User: A tryptophan sits on a helix of this DUF4224 domain-containing protein from Pseudomonadota, in a site mixing hydrophobic and charged residues. What does an antibody Fv need there?

Target: MADSPYLSRDDIKALCRTPRRKGQAEFLRNNGIRHYLDAHGWPVVLWSAIESKPEPKSPPATEWKPNKAAA

Starting Fv: VH: EVQLVQSGAEVKKPGESLKISCKGSGYESNDYFIGWVRQMPGKGLEWMGDILIGSSKTTYSEKFKVQVTISADKSISTAYLQWSSLKASDTAMYYCARVLSRRSRGRLAILLYWGQGTLVTVSS VL: DIVMTQTPLSLSVTPGQPASISCRSSQSLVSKKYPPNLHWYLQKPGQSPQLLIYKVSLRASGVPDRFSGSGSGTDFTLKISRVEAEDVGVYYCSQSNRLPPTFGQGTKVEIK

Predicted structure:
Amino acid sequence: MADSPYLSRDDIKALCRTPRRKGQAEFLRNNGIRHYLDAHGWPVVLWSAIESKPEPKSPPATEWKPNKAAA
Amino acid sequence: EVQLVQSGAEVKKPGESLKISCKGSGYESNDYFIGWVRQMPGKGLEWMGDILIGSSKTTYSEKFKVQVTISADKSISTAYLQWSSLKASDTAMYYCARVLSRRSRGRLAILLYWGQGTLVTVSS
Amino acid sequence: DIVMTQTPLSLSVTPGQPASISCRSSQSLVSKKYPPNLHWYLQKPGQSPQLLIYKVSLRASGVPDRFSGSGSGTDFTLKISRVEAEDVGVYYCSQSNRLPPTFGQGTKVEIK
Repeated sequence: MADSPYLSRDDIKALCRTPRRKGQAEFLRNNGIRHYLDAHGWPVVLWSAIESKPEPKSPPATEWKPNKAAA
Repeated sequence: EVQLVQSGAEVKKPGESLKISCKGSGYESNDYFIGWVRQMPGKGLEWMGDILIGSSKTTYSEKFKVQVTISADKSISTAYLQWSSLKASDTAMYYCARVLSRRSRGRLAILLYWGQGTLVTVSS
Repeated sequence: DIVMTQTPLSLSVTPGQPASISCRSSQSLVSKKYPPNLHWYLQKPGQSPQLLIYKVSLRASGVPDRFSGSGSGTDFTLKISRVEAEDVGVYYCSQSNRLPPTFGQGTKVEIK
């Protein structure tokens, strides 16, 4: 399989030591590991979030805007 | 619950072969690494190598590359560590561990959790 | 191979007092491309090793906040702000920046 930029669900389970999505999200928040939640509340974690220095929790997304600013 | 359960203690004589096992449970897939670590009596920890269960892709420490074989049976989520001819100097505790590592290798290898250990005693 | 050197090799601590363990690598673990893969493991008496700290400063699941890690380059430190009886054991630092991953020789922590 190609090298995914994301941790697998099994990797996240092993890292957080729980199969429960709330527990996984709590672990990631408490340790400042950047992540997103999918539509069902499961964490999505990039390898870059683990391989880089820990970051303070921050908003992940830029809001879409109807009027595009010059690049 | 994620677990690694190793095979039981072994008492062997020099020259005998041995294959010890590490069975994982609580995983949905075979897309994970299992590593092997040696601890000689009264000594520290030595990484021996690891294996990606689903593909059997292995990486060895040069120290151990010709001394042991690491293999897997993905159908039962089990990794193995094997000697063709044991020596007294192989007497040690052997641990398996779940390794967090990128599949492309070389950037991160964290031993997230460990099996209970298999004591191997090789004596006349 | 990168040699990891721990100091002290043994320490005896009064309960409630702080402890500090140093880990020094024979090569810098920092590059522009790969930040430090420096981890700490604890092996309690009669038990398997357990992950304590990963990536210098991140606590593994279930590890209390009295444990902290810091450092960069070749010098890394594990601190225990208030040692408890359950903290007894041998602490190992480890690097996984280069194959093979290597461990320090261990620091035995005891309670006075």

Advisor: Every structure and binding outcome here is computed rather than measured. HC and LC mark the binder's heavy and light chain residues; unmarked residues, like that tryptophan, W47, are the target's. Numbering is sequential along each chain. Each trial modifies the incumbent, the best design so far.

User: Rate S to R at HC position 101 with L to A at HC position 112.

Advisor: Harmful, by prediction, so the starting design stays. In CDR-H3, HC S101 grazes W47, while HC L112 rests against A14 and L15. Alanine may cover that hydrophobic surface poorly, but the variant cannot be placed reliably, leaving the cause uncertain.

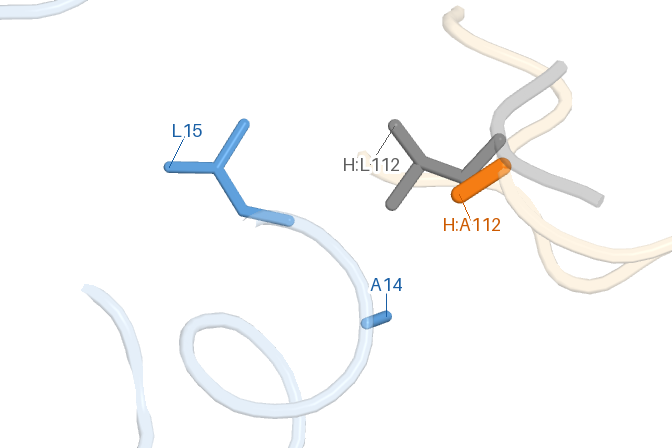
L to A at HC position 112 beside A14 and L15, with the old side chain gray, the new orange and target residues blue. Throughout, dashed lines are the polar contacts of just the one model drawn; the description keeps to bonds found in a majority of the models.

User: K to E at LC position 32 with Y to W at LC position 54: stronger or weaker?

Advisor: Stronger, as modelled, and both carry forward. LC position 32 makes no lasting contact either way. At framework position LC 54, tyrosine reaches only L15, whereas tryptophan spans L15, F27, I33 and I50. Its larger ring plausibly fits this hydrophobic patch better, though the mutations are not tested separately.

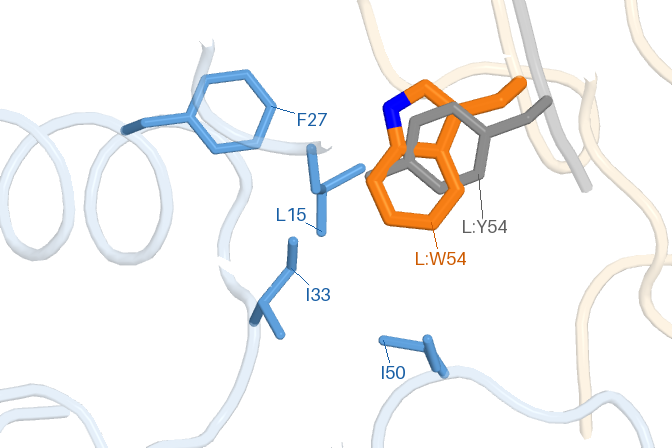
Y to W at LC position 54, with L15, F27, I33 and I50.

User: How would binding shift with R to Y at HC position 98 and L to Y at HC position 108?

Advisor: No shift is predicted, and the incumbent stays. HC Y98 trades a salt bridge with D11 for hydrogen bonds to D10 and D11, while HC Y108 loses leucine's contact with W47 and I50. HC E28 gains a salt bridge to K13, so gains may offset losses.

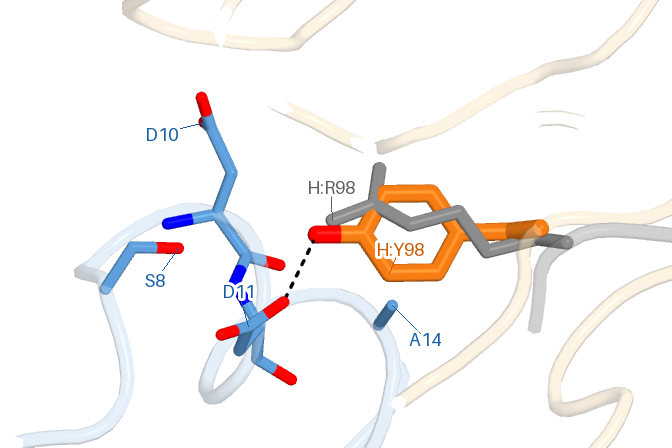
R to Y at HC position 98, with D10, D11 and A14.

User: Characterise E to G at HC position 28 with W to Y at LC position 54.

Advisor: Impaired predicted binding, so neither is kept. HC G28 retains the backbone hydrogen bond to D10 and removes a nearby like charge, but LC Y54 loses F27, I33 and I50. That loss probably outweighs any electrostatic relief.

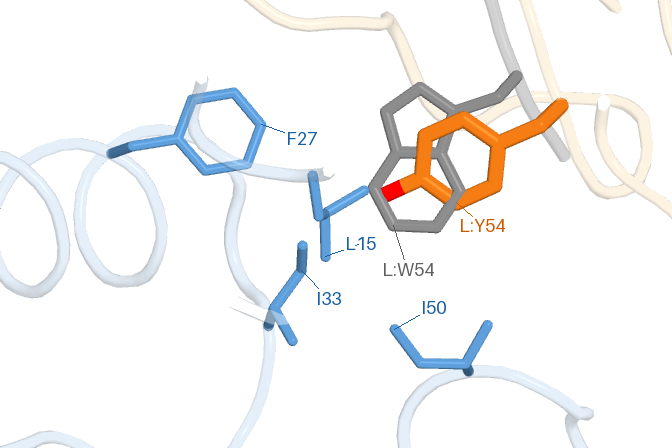
W to Y at LC position 54, with L15, F27, I33 and I50.

User: Do G to D at HC position 26, L to H at HC position 108 and Y to K at LC position 34 hurt?

Advisor: No, computed binding is essentially unchanged, and the incumbent holds. HC D26 loses a backbone hydrogen bond to K13. HC H108 gives up I50 but hydrogen-bonds to E51, and LC K34 gives up S52 but forms a salt bridge with E51. These exchanges may cancel.

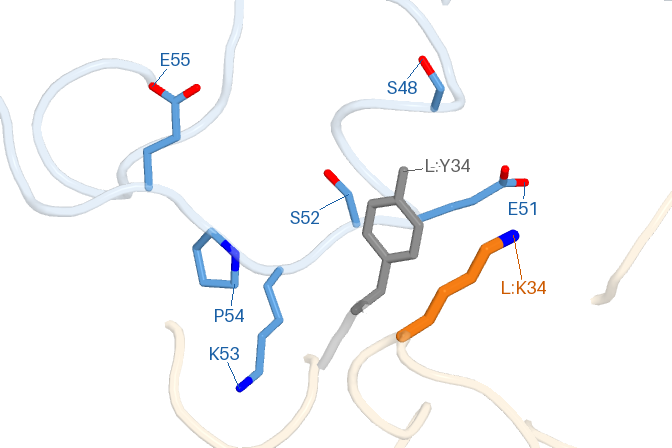
Y to K at LC position 34, with E51, S52 and K53.

User: Quick question: do S to Y at HC position 101, R to K at HC position 102 and S to E at HC position 104 improve binding?

Advisor: No, predicted binding is worse, and all are dropped. HC Y101 still only brushes W47. HC K102 keeps the salt bridge to E51 but loses the one to D3, and HC E104 replaces a hydrogen bond to D3 with a like charge. Disrupting both partners of that aspartate is the likely cost.

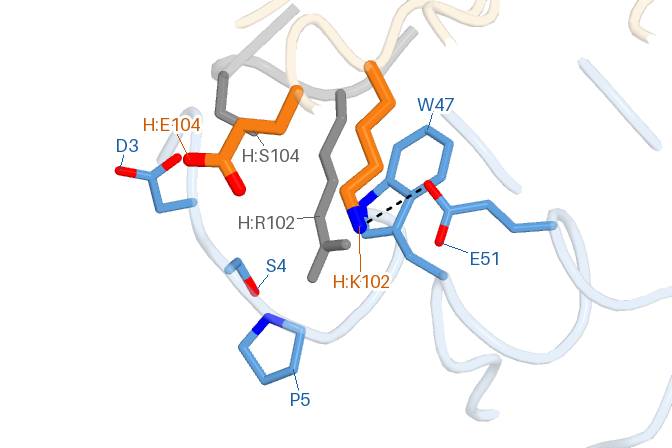
R to K at HC position 102 and S to E at HC position 104, with D3, W47 and E51.

User: Rate S to R at HC position 104 with Y to N at LC position 34.

Advisor: Neutral, by prediction, so the incumbent remains. HC R104 touches D3 without serine's hydrogen bond, and LC N34 lets go of E51 and S52. LC P35 now meets E51, perhaps compensating.

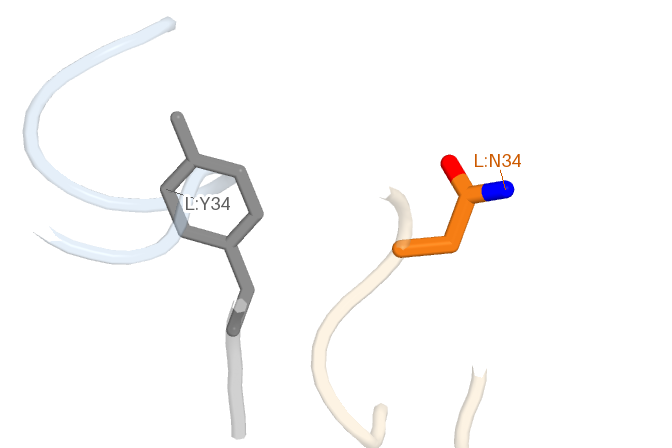
Y to N at LC position 34, with the old binder overlaid on the new pose.

User: S to V at HC position 101, L to S at HC position 108 and S to F at LC position 61: stronger or weaker?

Advisor: Far weaker, as modelled, and none is kept. HC V101 remains marginal at W47, while HC S108 loses W47 and I50. LC F61 lies against C16, R17 and F27 without serine's hydrogen bond to the C16 backbone. Lost hydrophobic cover and phenylalanine's bulk may both contribute.

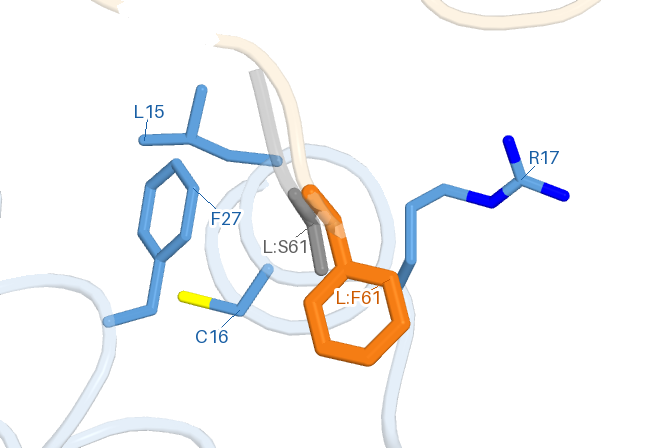
S to F at LC position 61, with C16, R17 and F27.

User: How would binding shift with P to S at LC position 35?

Advisor: It is predicted to strengthen, giving a new incumbent. Proline only skims S52, whereas serine contacts K53 and makes a backbone-to-backbone hydrogen bond with E51. The backbones of LC S31 and LC K33 also bond to K53. Replacing proline frees a backbone amide and relaxes the loop, which probably lets CDR-L1 align with the target.

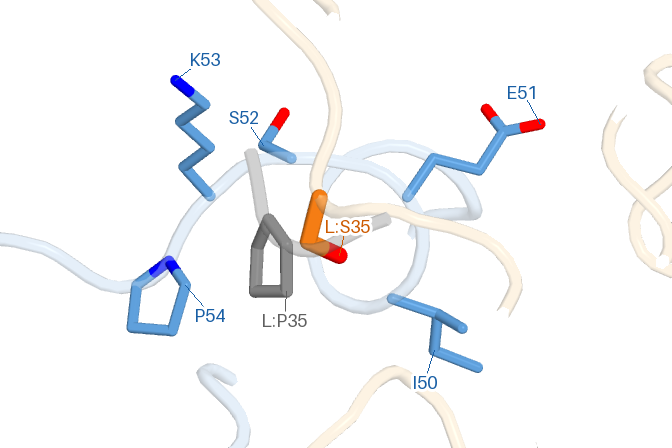
P to S at LC position 35 near E51, S52 and K53, with the old binder overlaid on the new pose.

User: Characterise V to D at LC position 30, S to H at LC position 31 and P to V at LC position 101.

Advisor: Improved predicted binding, and all three carry forward. LC H31 keeps the backbone bond to K53, and the other positions have no stable contact before or after. The contacts do not explain this gain.

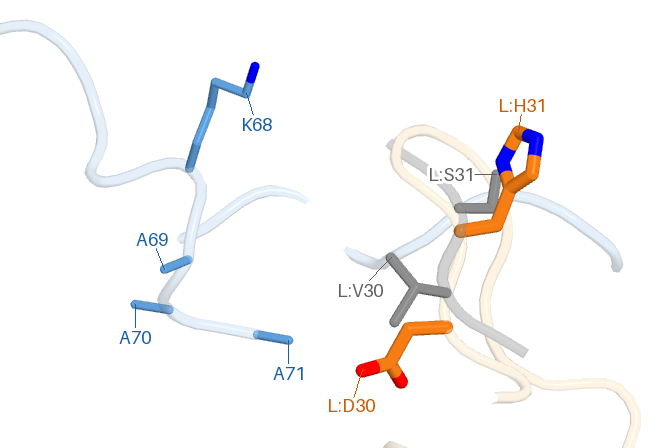
S to H at LC position 31 and V to D at LC position 30, with K68 through A71.

User: Do S to P at LC position 35 and W to Y at LC position 54 help or hurt?

Advisor: They hurt predicted binding badly, so the incumbent stands. The backbone bonds from CDR-L1 to E51 and K53 disappear, and LC Y54 reaches only L15. Weakening two neighbouring anchors together may explain the large drop.

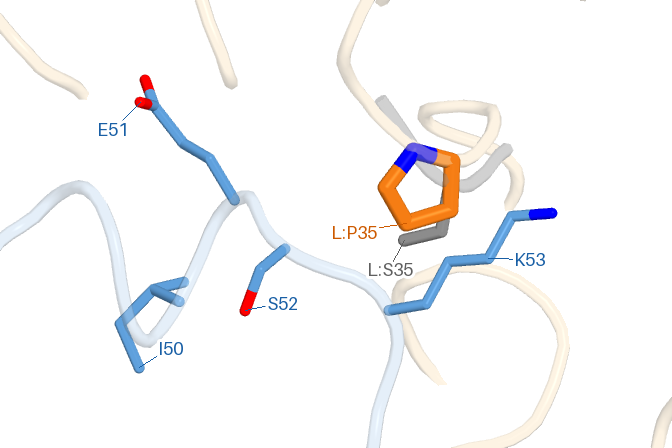
S to P at LC position 35, with E51, S52 and K53.

User: Quick question: do S to W at HC position 101 and W to D at LC position 54 improve binding?

Advisor: No, computed binding is far worse, and both are discarded. No dependable pose emerges. Aspartate should suit the hydrophobic patch under LC W54 poorly, though added bulk at HC position 101, beside W47, could also matter.

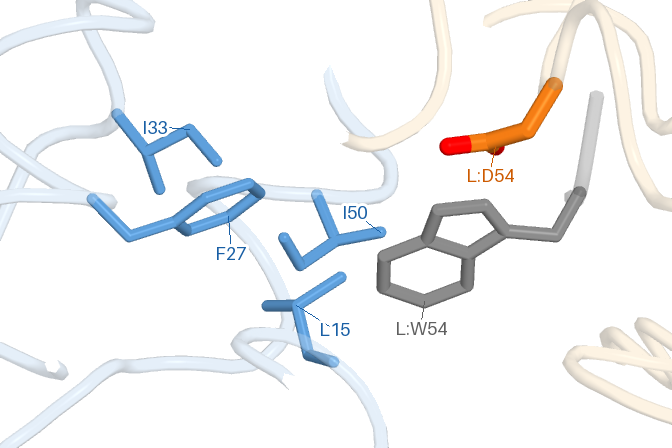
W to D at LC position 54, with L15, F27, I33 and I50.

User: Rate K to Y at LC position 33.

Advisor: Neutral, by prediction, so lysine stays. Both residues bond to K53 backbone to backbone, which probably makes the side chain secondary.

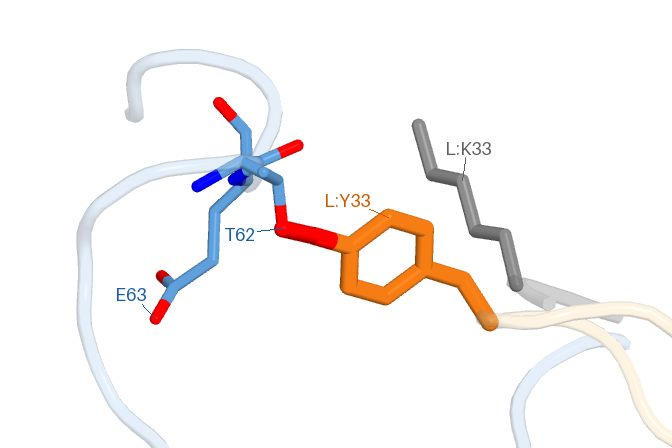
K to Y at LC position 33, with T62 and E63.

User: K to Q at LC position 33 with W to Y at LC position 54: stronger or weaker?

Advisor: Weaker, as modelled, and the incumbent holds. LC Q33 preserves the backbone bond to K53, so the likelier cause is LC Y54 losing F27, I33 and I50.

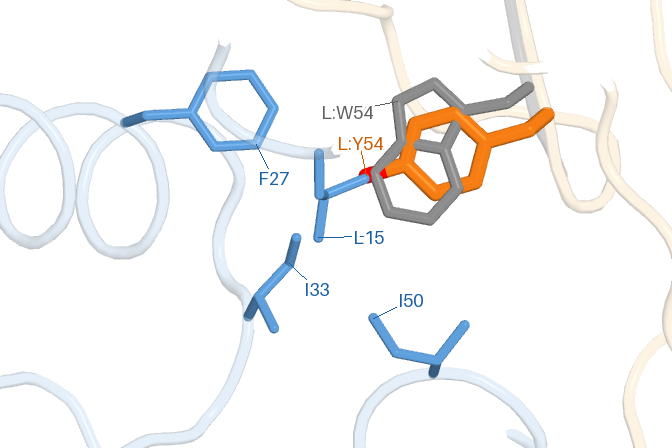
W to Y at LC position 54, with L15, F27, I33 and I50.

User: How would binding shift with S to V at LC position 61?

Advisor: It is expected to stay about level, and serine remains. Valine exchanges the hydrogen bond to C16 for packing there, while keeping R17 and F27. That bond therefore seems replaceable.

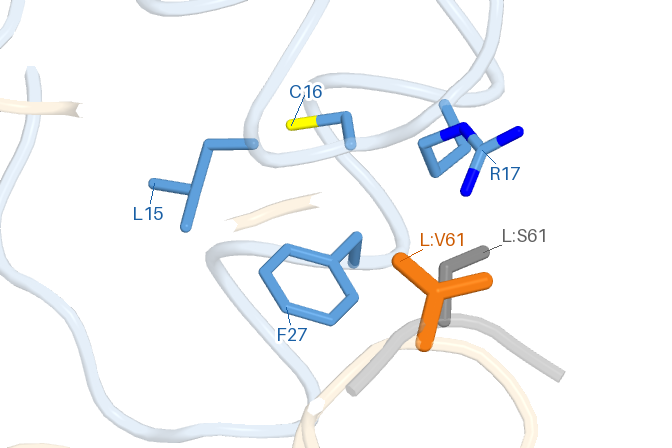
S to V at LC position 61, with C16, R17 and F27.

User: Which design is best overall?

Advisor: The incumbent, predicted to bind far better than the start, with a confidently modelled interface. Its HC is unchanged, and its LC carries D30, H31, E32, S35, W54 and V101.

Final Fv: VH: EVQLVQSGAEVKKPGESLKISCKGSGYESNDYFIGWVRQMPGKGLEWMGDILIGSSKTTYSEKFKVQVTISADKSISTAYLQWSSLKASDTAMYYCARVLSRRSRGRLAILLYWGQGTLVTVSS VL: DIVMTQTPLSLSVTPGQPASISCRSSQSLDHEKYSPNLHWYLQKPGQSPQLLIWKVSLRASGVPDRFSGSGSGTDFTLKISRVEAEDVGVYYCSQSNRLPVTFGQGTKVEIK

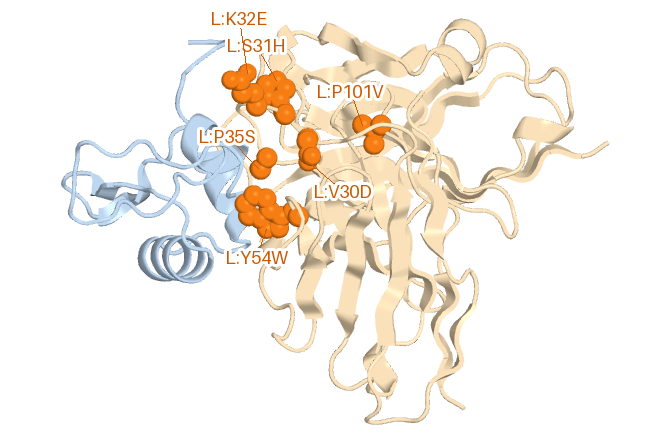
The final complex, with the target pale blue, the binder pale orange and mutated side chains as orange spheres.

User: What does this target want from a binder?

Advisor: The predictions favor tryptophan at LC position 54 over the patch of L15, F27, I33 and I50, and serine at LC position 35 for backbone pairing with E51 and K53. They also favor retaining HC R102 and HC S104 at acidic D3, and hydrophobic HC L112 over A14 and L15, though that evidence comes from combined mutations. HC L100 covers W47, CDR-H1 hydrogen-bonds to D10 and K13, and HC R98 and HC R103 pair with D11.

They argue against tyrosine or aspartate at LC position 54 and proline at LC position 35. More tentatively, they disfavor negative charge beside D3 and a bulky ring at LC position 61.